Antibody edits against a plasmid stabilization system protein

A tyrosine near the target's amino terminus sits at the centre of this site, on a strand flanked by helices, within reach of all three heavy-chain CDR loops. The target is a plasmid stabilization system protein, and the binder is an antibody Fv. All structures and binding outcomes here are model predictions, with no assay behind them.

Target: MVTVAYHPHFEKTIRKISDARVREHVKQQIIKVIENPSTGKPMRYCRKQTREVYIPPFRLSYWYDKRQDTIVFLALYHKDEQ

Starting design: VH: QVQLVQSGAEVKKPGSSVKVSCKASGGSVYTTINSWVRQAPGQGLEWMGWILLMLDWTNYAQKFQGRVIITADESSNTAYMELNSLKSEDTAVYYCAKPDSFEGGLILMGVPLPLDIWGQGTMVTVSS VL: DIVLTQTPLSLPVSLGDQASISCRSSQSLVRSSGNNDLHWYLQKPGQSPKLLIYKASNRASGVPDRFSGSGSGTDFTLKISRVEAEDLGVYFCSQTFSYDYYTFGAGTKLELK

Predicted starting complex, target first:
């Protein structure tokens, strides 16, 4: 079981999703990550311990450190805005 | 500092319902879990459930499943607990409680953290 | 389900005594971080519960150092080095190892002889 945190900006990003079905899907994927933090793909380059889940058209970025037993939700962004 | 202020005491008849409110100040009902715990006279603490409003995510203790409804209203920054089909054994003090909600520039969702901030309690008496 | 068993259920003391309260969990509460998700609360007469010790051994803000917590895995202890009148009340252990529910021990009433 992990400690769950996020940046204050992250909540506002969830609110900005205009399509209710997409918003609900995003919320369910966040819950799945909380329940199994290893679900997201590890970032290969210099973003150590950062993982992503693709939730079309978005990517959910989070930091996970098993040793600290902690998830930090970092960003939800459109895949074309990297 | 976060403070939780609950609605006043209630006297109810068996078979009715009660809805207790819990207004937060200095913290958010939306981003961190809001938990409910009750205590019958002379008894221990009994967790009832929590809500994380940001994710529309609720969990209820099995004992109360089907009778308890926990909700929250972001605009009033208030959480609510409704207990239906009241029985005399539901006579208790009902507390709202929250974990610490902020650390190092981050918001803590509170799952799974100890309950650090408690409301003053609401006595609900169920008698015929 | 995780069951917490407290002993004793009643602990009569004189002011100035040491006090020791046990909490035993039906399963291990150790996380991969090494932290134990076992916490202690004090409820004074007529008051809401107050967090005393979190993650087995860390004192919450404002808690006097006469309170100490110890233990790991399934066996946990809360100690009070010198009981004062303000320490009287009911002590509860609680676990947060399960993300989807909280569990409390039955309580230990610390009371004057």
């Amino acid at each position: 079981m992990v400690t769950v945190a996020y940046h204050p900006h992250f909540e506002k990003t969830i609110r900005k999703i205009s399509d209710a079905r997409v918003r609900e899907h995003v919320k369910q994927q966040i819950i799945k990550v909380i329940e199994n933090p290893s679900t997201g793909k590890p970032m290969r380059y210099c973003r150590k311990q950062t993982r992503e889940v693709y939730i079309p058209p978005f990517r959910l970025s989070y930091w996970y450190d098993k040793r600290q037993d902690t998830i930090v939700f970092l960003a939800l962004y459109h895949k074309d805005e990297q | 500092q976060v403070q939780l202020v609950q609605s006043g005491a209630e006297v109810k008849k068996p078979g009715s319902s009660v809805k207790v409110s819990c207004k937060a100040s200095g913290g958010s009902v939306y981003t961190t879990i809001n938990s409910w715990v009750r205590q019958a006279p002379g008894q221990g603490l009994e967790w009832m459930g929590w809500i994380l409003l940001m994710l529309d995510w609720t969990n209820y203790a099995q004992k109360f499943q089907g009778r308890v409804i926990i909700t929250a209203d972001e605009s009033s920054n208030t959480a609510y607990m409704e207990l239906n089909s009241l029985k005399s054994e539901d006579t208790a003090v009902y507390y709202c409680a929250k974990p610490d909600s902020f650390e190092g520039g981050l918001i803590l969702m509170g799952v799974p953290l100890p309950l650090d901030i408690w409301g003053q309690g609401t006595m609900v008496t169920v008698s015929s | 389900d995780i069951v917490l068993t407290q002993t004793p259920l009643s602990l009569p003391v004189s002011l100035g005594d040491q006090a020791s309260i046990s909490c035993r969990s039906s399963q291990s509460l150790v996380r991969s971080s090494g932290n134990n998700d076992l916490h202690w609360y004090l409820q004074k007469p007529g008051q809401s519960p107050k967090l005393l010790i979190y993650k087995a051994s860390n004192r919450a803000s404002g808690v006097p150092d006469r309170f100490s917590g110890s233990g790991s895995g399934t066996d946990f202890t809360l100690k009070i080095s010198r009981v004062e009148a303000e320490d009287l009340g009911v002590y509860f252990c609680s676990q947060t190892f399960s993300y989807d529910y909280y569990t409390f021990g039955a309580g230990t009433k610390l009371e004057l002889k």

Numbering is sequential along each chain. Residues marked heavy or light belong to the antibody. At the start, heavy Ile107 and Met109 in CDR-H3 pair their backbones with target Tyr6 and Val4. CDR-H2 lies against the helices, and the light chain meets target Met1. Each mutant is made from the baseline, the best design so far, and compared with it.

1. Heavy Leu108Tyr with heavy Pro112Asn ranks higher. Both original CDR-H3 residues only graze the target. Heavy Tyr108 now rests on target Thr3 and Ala5, and heavy Asn112 hydrogen-bonds to the backbone of target Met1, which proline cannot do. Either edit could account for the gain, and both enter the baseline.

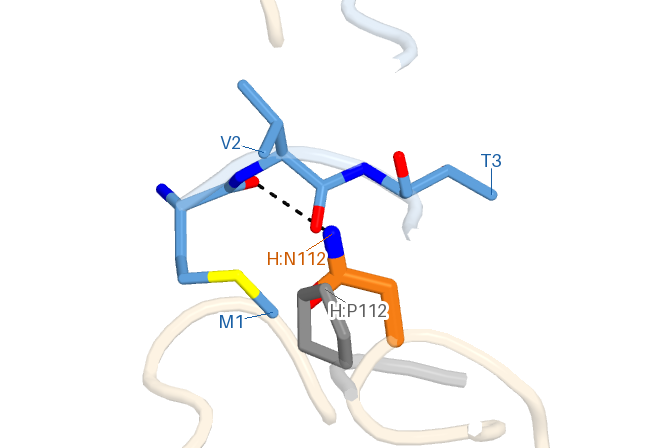
Heavy Pro112Asn beside target Met1, Val2 and Thr3, with the old side chain gray, the new one orange and target residues blue. The close-ups each come from a single predicted structure, whose polar contacts are dashed; the text follows the consensus of the predictions, so the two can differ.

2. Heavy Leu55Gly is expected to hurt badly. The CDR-H2 leucine lies against target Lys27, Ile30 and Ile31, whereas glycine only brushes target Arg23. Stripping the side chain probably leaves a greasy helix face uncovered and may loosen the loop. The leucine stays.

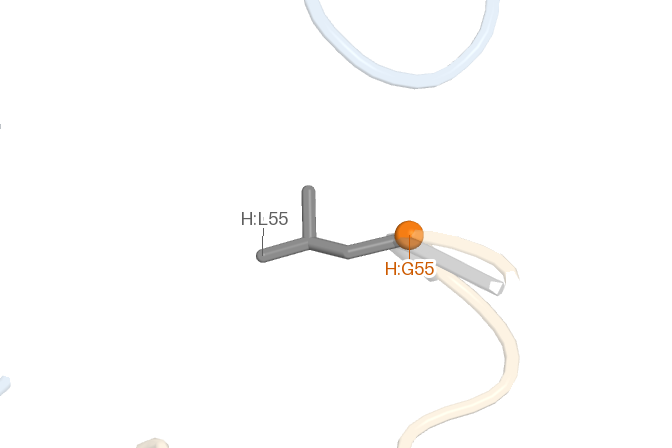
Heavy Leu55Gly, with the old binder laid onto the new pose and no target residue near enough to draw.

3. Heavy Leu55Phe ranks level with the baseline and is not kept. The ring retains target Lys27 and Ile30, trading Ile31 for Phe10 and Ile14. Together with the glycine result, this suggests that the position needs hydrophobic bulk but accepts more than one shape.

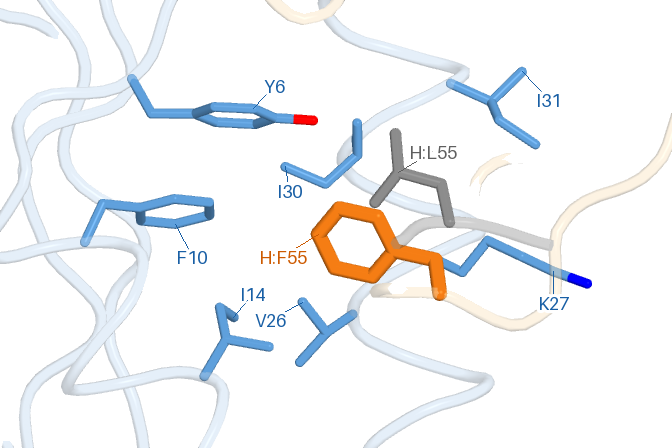
Heavy Leu55Phe among target Tyr6, Phe10, Ile14, Val26, Lys27, Ile30 and Ile31.

4. Light Ser32Thr is expected to make little difference. The CDR-L1 serine hydrogen-bonds to the backbone of target Lys66, while threonine merely skims target Asp69. That bond appears dispensable, though the baseline keeps its serine.

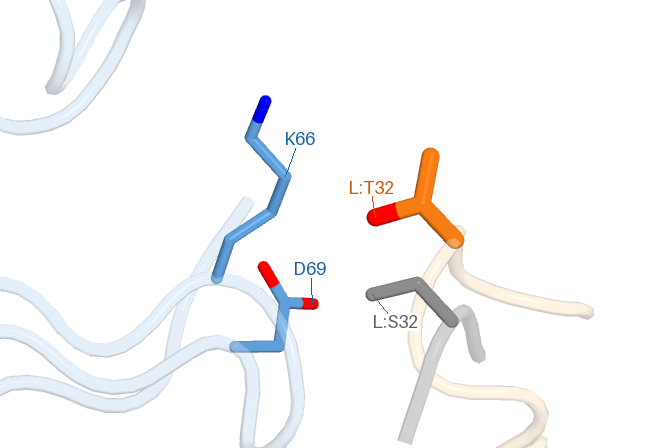
Light Ser32Thr near target Lys66 and Asp69.

5. With heavy Tyr108Arg, the ranking holds steady. Arginine gives up the tyrosine's packing on target Thr3 and Ala5, while heavy Leu106 picks up target His7 and heavy Met109 picks up target Phe73. The tyrosine remains, but its ring seems inessential.

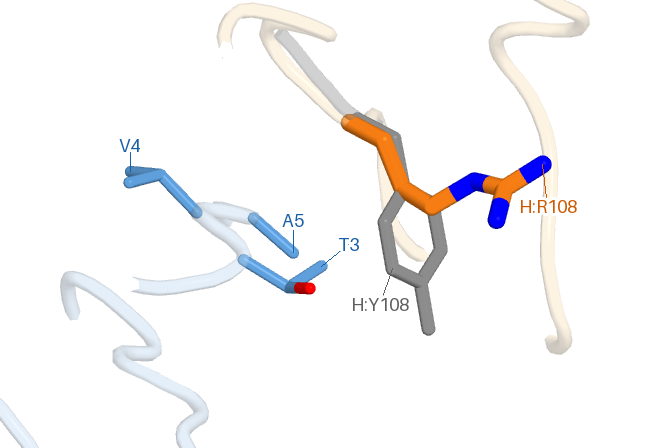
Heavy Tyr108Arg beside target Thr3, Val4 and Ala5.

6. Heavy Val111Phe is expected to help. Valine at this CDR-H3 position reaches only target Met1, and phenylalanine extends to target Val4 and Ile34 as well. The larger side chain plausibly fills a hydrophobic space between strand and helix. The edit joins the baseline.

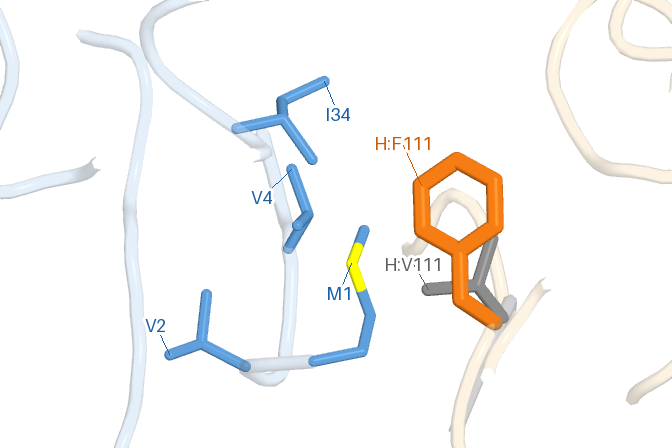
Heavy Val111Phe among target Met1, Val2, Val4 and Ile34.

7. Light Phe97Tyr leaves the ranking essentially unchanged. Either CDR-L3 ring makes only glancing contact with target Met1, and the added hydroxyl finds no target partner. Phenylalanine is retained.

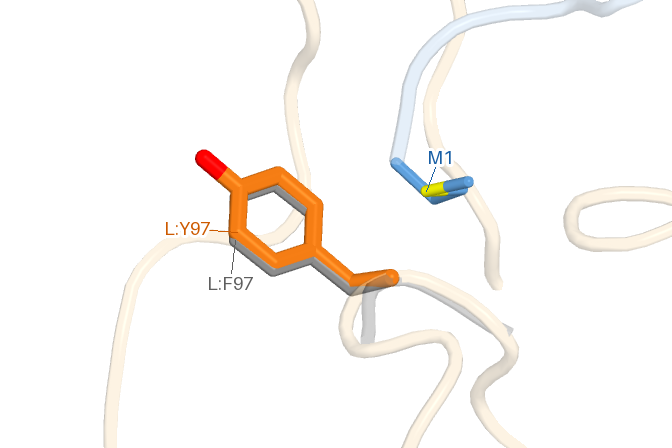
Light Phe97Tyr near target Met1.

8. Heavy Thr31Glu with heavy Ile107Thr ranks about the same, and neither is adopted. In CDR-H1, position 31 loses its backbone hydrogen bond to target Tyr6. Heavy Thr107 lets go of target Pro8 but still packs on target Tyr6 and pairs with its backbone. That pairing may matter more than the side chain's size.

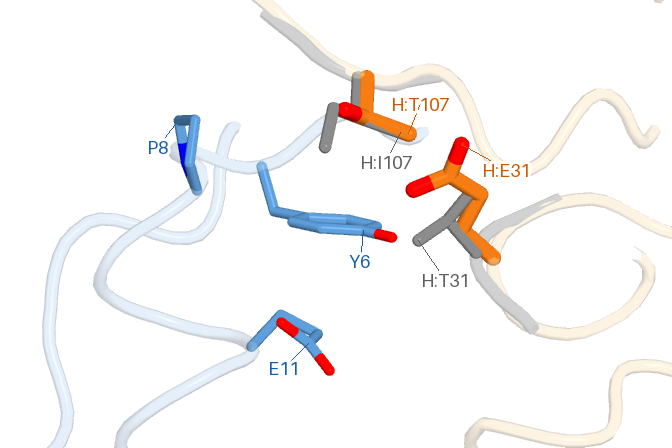
Heavy Ile107Thr and Thr31Glu around target Tyr6, Pro8 and Glu11.

9. Heavy Phe111Ile with heavy Asn112Tyr is expected neither to help nor to hurt. Isoleucine releases target Met1 but still covers target Val4 and Ile34. Tyrosine settles on target Val2 and Val4, where the asparagine sits only loosely in this baseline. The pair seems an equivalent way to cover the patch, and the baseline stands.

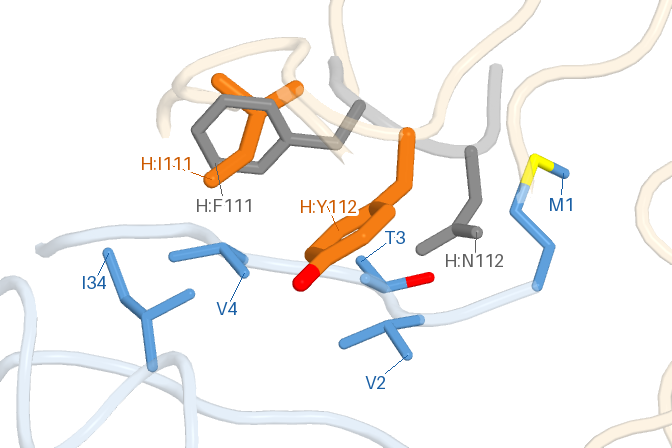
Heavy Phe111Ile and Asn112Tyr with target Met1, Val2, Thr3, Val4 and Ile34.

10. On its own, heavy Thr31Glu ranks alongside the baseline. The backbone bond to target Tyr6 survives, and the glutamate lies against the like-charged target Glu11. Heavy Glu74 is no longer close to that same target residue, so one repulsion may simply replace another. Threonine stays.

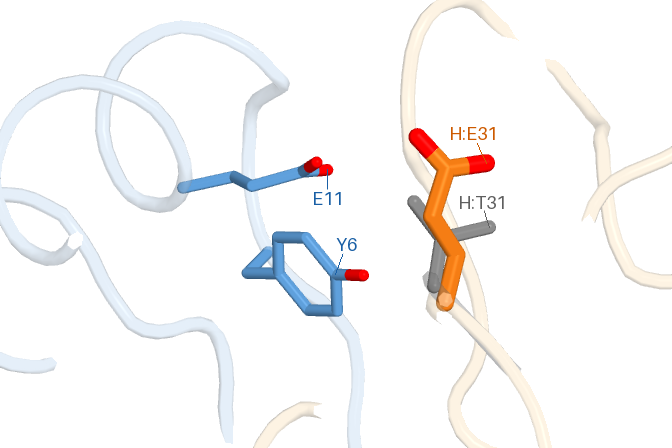
Heavy Thr31Glu beside target Tyr6 and Glu11.

11. Light Ser32Tyr brings no clear change in rank. Tyrosine packs on target Lys66 in place of the serine's hydrogen bond, and light residues 32 and 33 both form hydrogen bonds to target Asp69. Extra contacts at this loop appear to add little, and the edit is dropped.

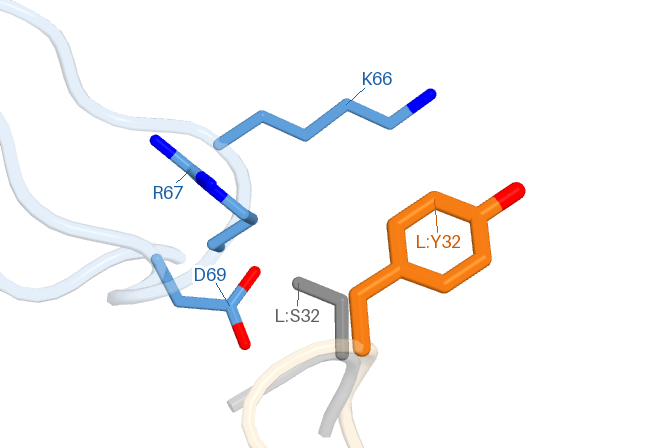
Light Ser32Tyr near target Lys66, Arg67 and Asp69.

12. Heavy Thr31Arg with heavy Gly110Asp ranks lower. Arginine keeps the backbone bond to target Tyr6 and forms a salt bridge with target Glu11, but also approaches the positive target Arg15. Aspartate, like the glycine before it, hardly engages the strand, and may strain CDR-H3 or put a charge near target Val4. The loss cannot be assigned to either edit, and both are discarded.

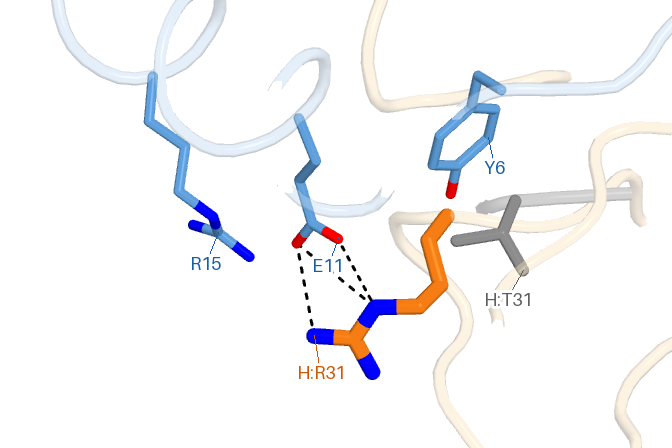
Heavy Thr31Arg among target Tyr6, Glu11 and Arg15.

13. Heavy Tyr108Ile with heavy Met109Glu ranks far lower. Isoleucine loses the packing on target Thr3 and Ala5. Glutamate loses both the methionine's backbone pairing with target Val4 and its contacts with target Val4, Tyr6, Ile34 and Phe73. Since position 108 tolerates arginine, the charge at this hydrophobic pocket is the likelier cause, though it is not tested alone. The baseline is unchanged.

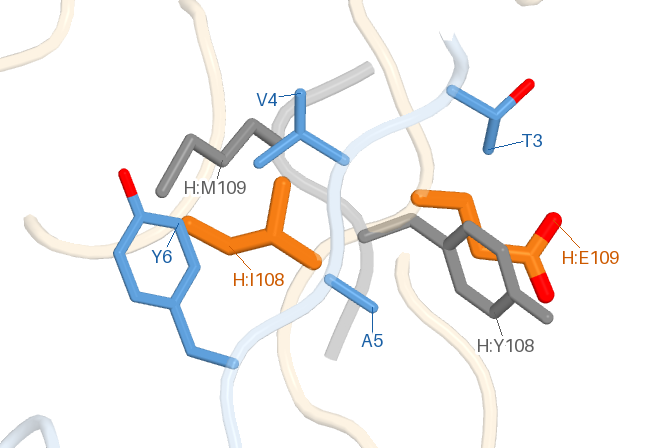
Heavy Met109Glu and Tyr108Ile by target Thr3, Val4, Ala5 and Tyr6, with the old binder laid onto the new pose.

14. Light Ser33Arg is expected to help. The CDR-L1 serine pairs with the backbone of target Arg67 and touches target Gln68, yet arginine has no lasting target contact. Farther away, heavy Met54 gains target Phe10, heavy Trp57 gains target Lys27, and heavy Asp56 switches its salt bridge from target Lys27 to Arg23. These contacts do not clearly explain the gain. The edit is carried forward.

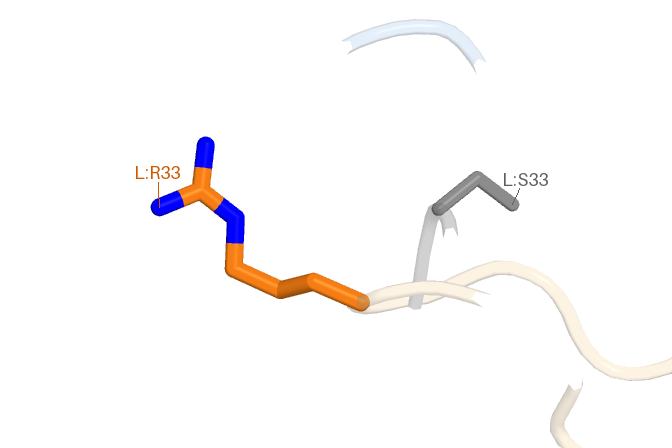
Light Ser33Arg, with the old binder laid onto the new pose and no target residue near enough to draw.

15. Heavy Gly105Ser with heavy Tyr108Lys ranks much like the baseline and is set aside. Serine, like glycine, only grazes target Pro8, while lysine keeps target Thr3 and releases Ala5. Position 108 again appears to accept a long, positive side chain.

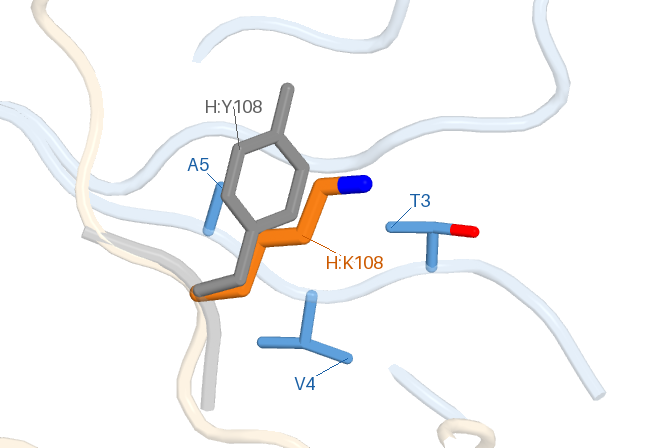
Heavy Tyr108Lys beside target Thr3, Val4 and Ala5.

16. Heavy Met54Glu is expected to hurt. The CDR-H2 methionine lies on target Tyr6, Phe10 and Glu11, with a backbone hydrogen bond to target Arg23. Glutamate gains a hydrogen bond to target Tyr6 and contact with Ile14, but loses Phe10 and Arg23 and puts its charge beside Glu11. Repulsion in a partly hydrophobic spot probably outweighs the new bond, and methionine stays.

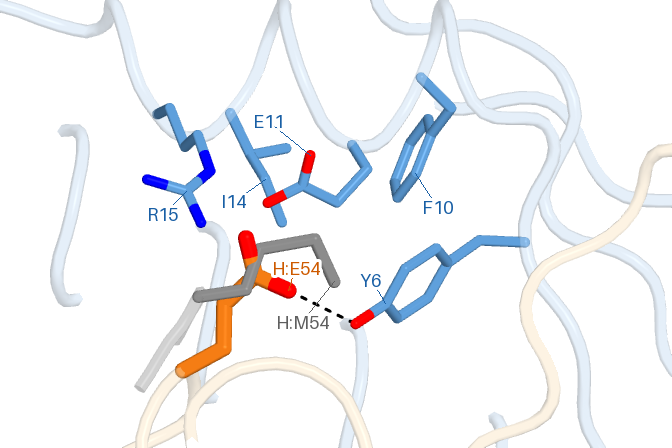
Heavy Met54Glu among target Tyr6, Phe10, Glu11, Ile14 and Arg15.

The best design is mutant 14, which carries heavy Leu108Tyr, Val111Phe and Pro112Asn along with light Ser33Arg. It ranks far higher than the start, and its interface is predicted with confidence.

Final design: VH: QVQLVQSGAEVKKPGSSVKVSCKASGGSVYTTINSWVRQAPGQGLEWMGWILLMLDWTNYAQKFQGRVIITADESSNTAYMELNSLKSEDTAVYYCAKPDSFEGGLIYMGFNLPLDIWGQGTMVTVSS VL: DIVLTQTPLSLPVSLGDQASISCRSSQSLVRSRGNNDLHWYLQKPGQSPKLLIYKASNRASGVPDRFSGSGSGTDFTLKISRVEAEDLGVYFCSQTFSYDYYTFGAGTKLELK

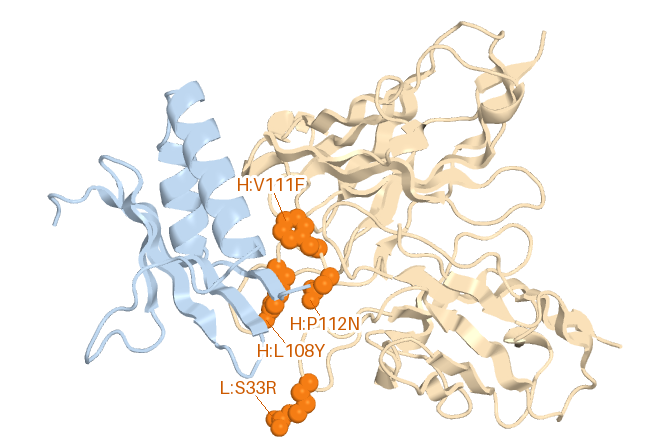
The final complex, with the target pale blue, the binder pale orange and side chains that differ from the start as orange spheres.

The predictions favor a binder that pairs with the target's first strand and covers the hydrophobic surface beside it. Heavy 107 and 109 supply the backbone pairing to target Tyr6 and Val4. The favored side chains are methionine at heavy 109, reaching target Phe73, and a sizeable hydrophobe at heavy 111 near target Val4. Against the helices, heavy 55 suits leucine or phenylalanine, and heavy 54 prefers methionine to glutamate. Heavy Trp57 on target Ile31 and Ile34, and the salt bridge from heavy Glu74 to target Arg15, appear in both the first and final designs but are untested.

Arginine is favored at light 33 for unclear reasons, while heavy 108 and light 32 allow variety. The predictions argue against glycine at heavy 55, an acid at heavy 54 and probably at heavy 109, and the combination of heavy Arg31 with Asp110. A new hydrogen bond or salt bridge is not expected to compensate for lost hydrophobic cover or a poorly placed charge.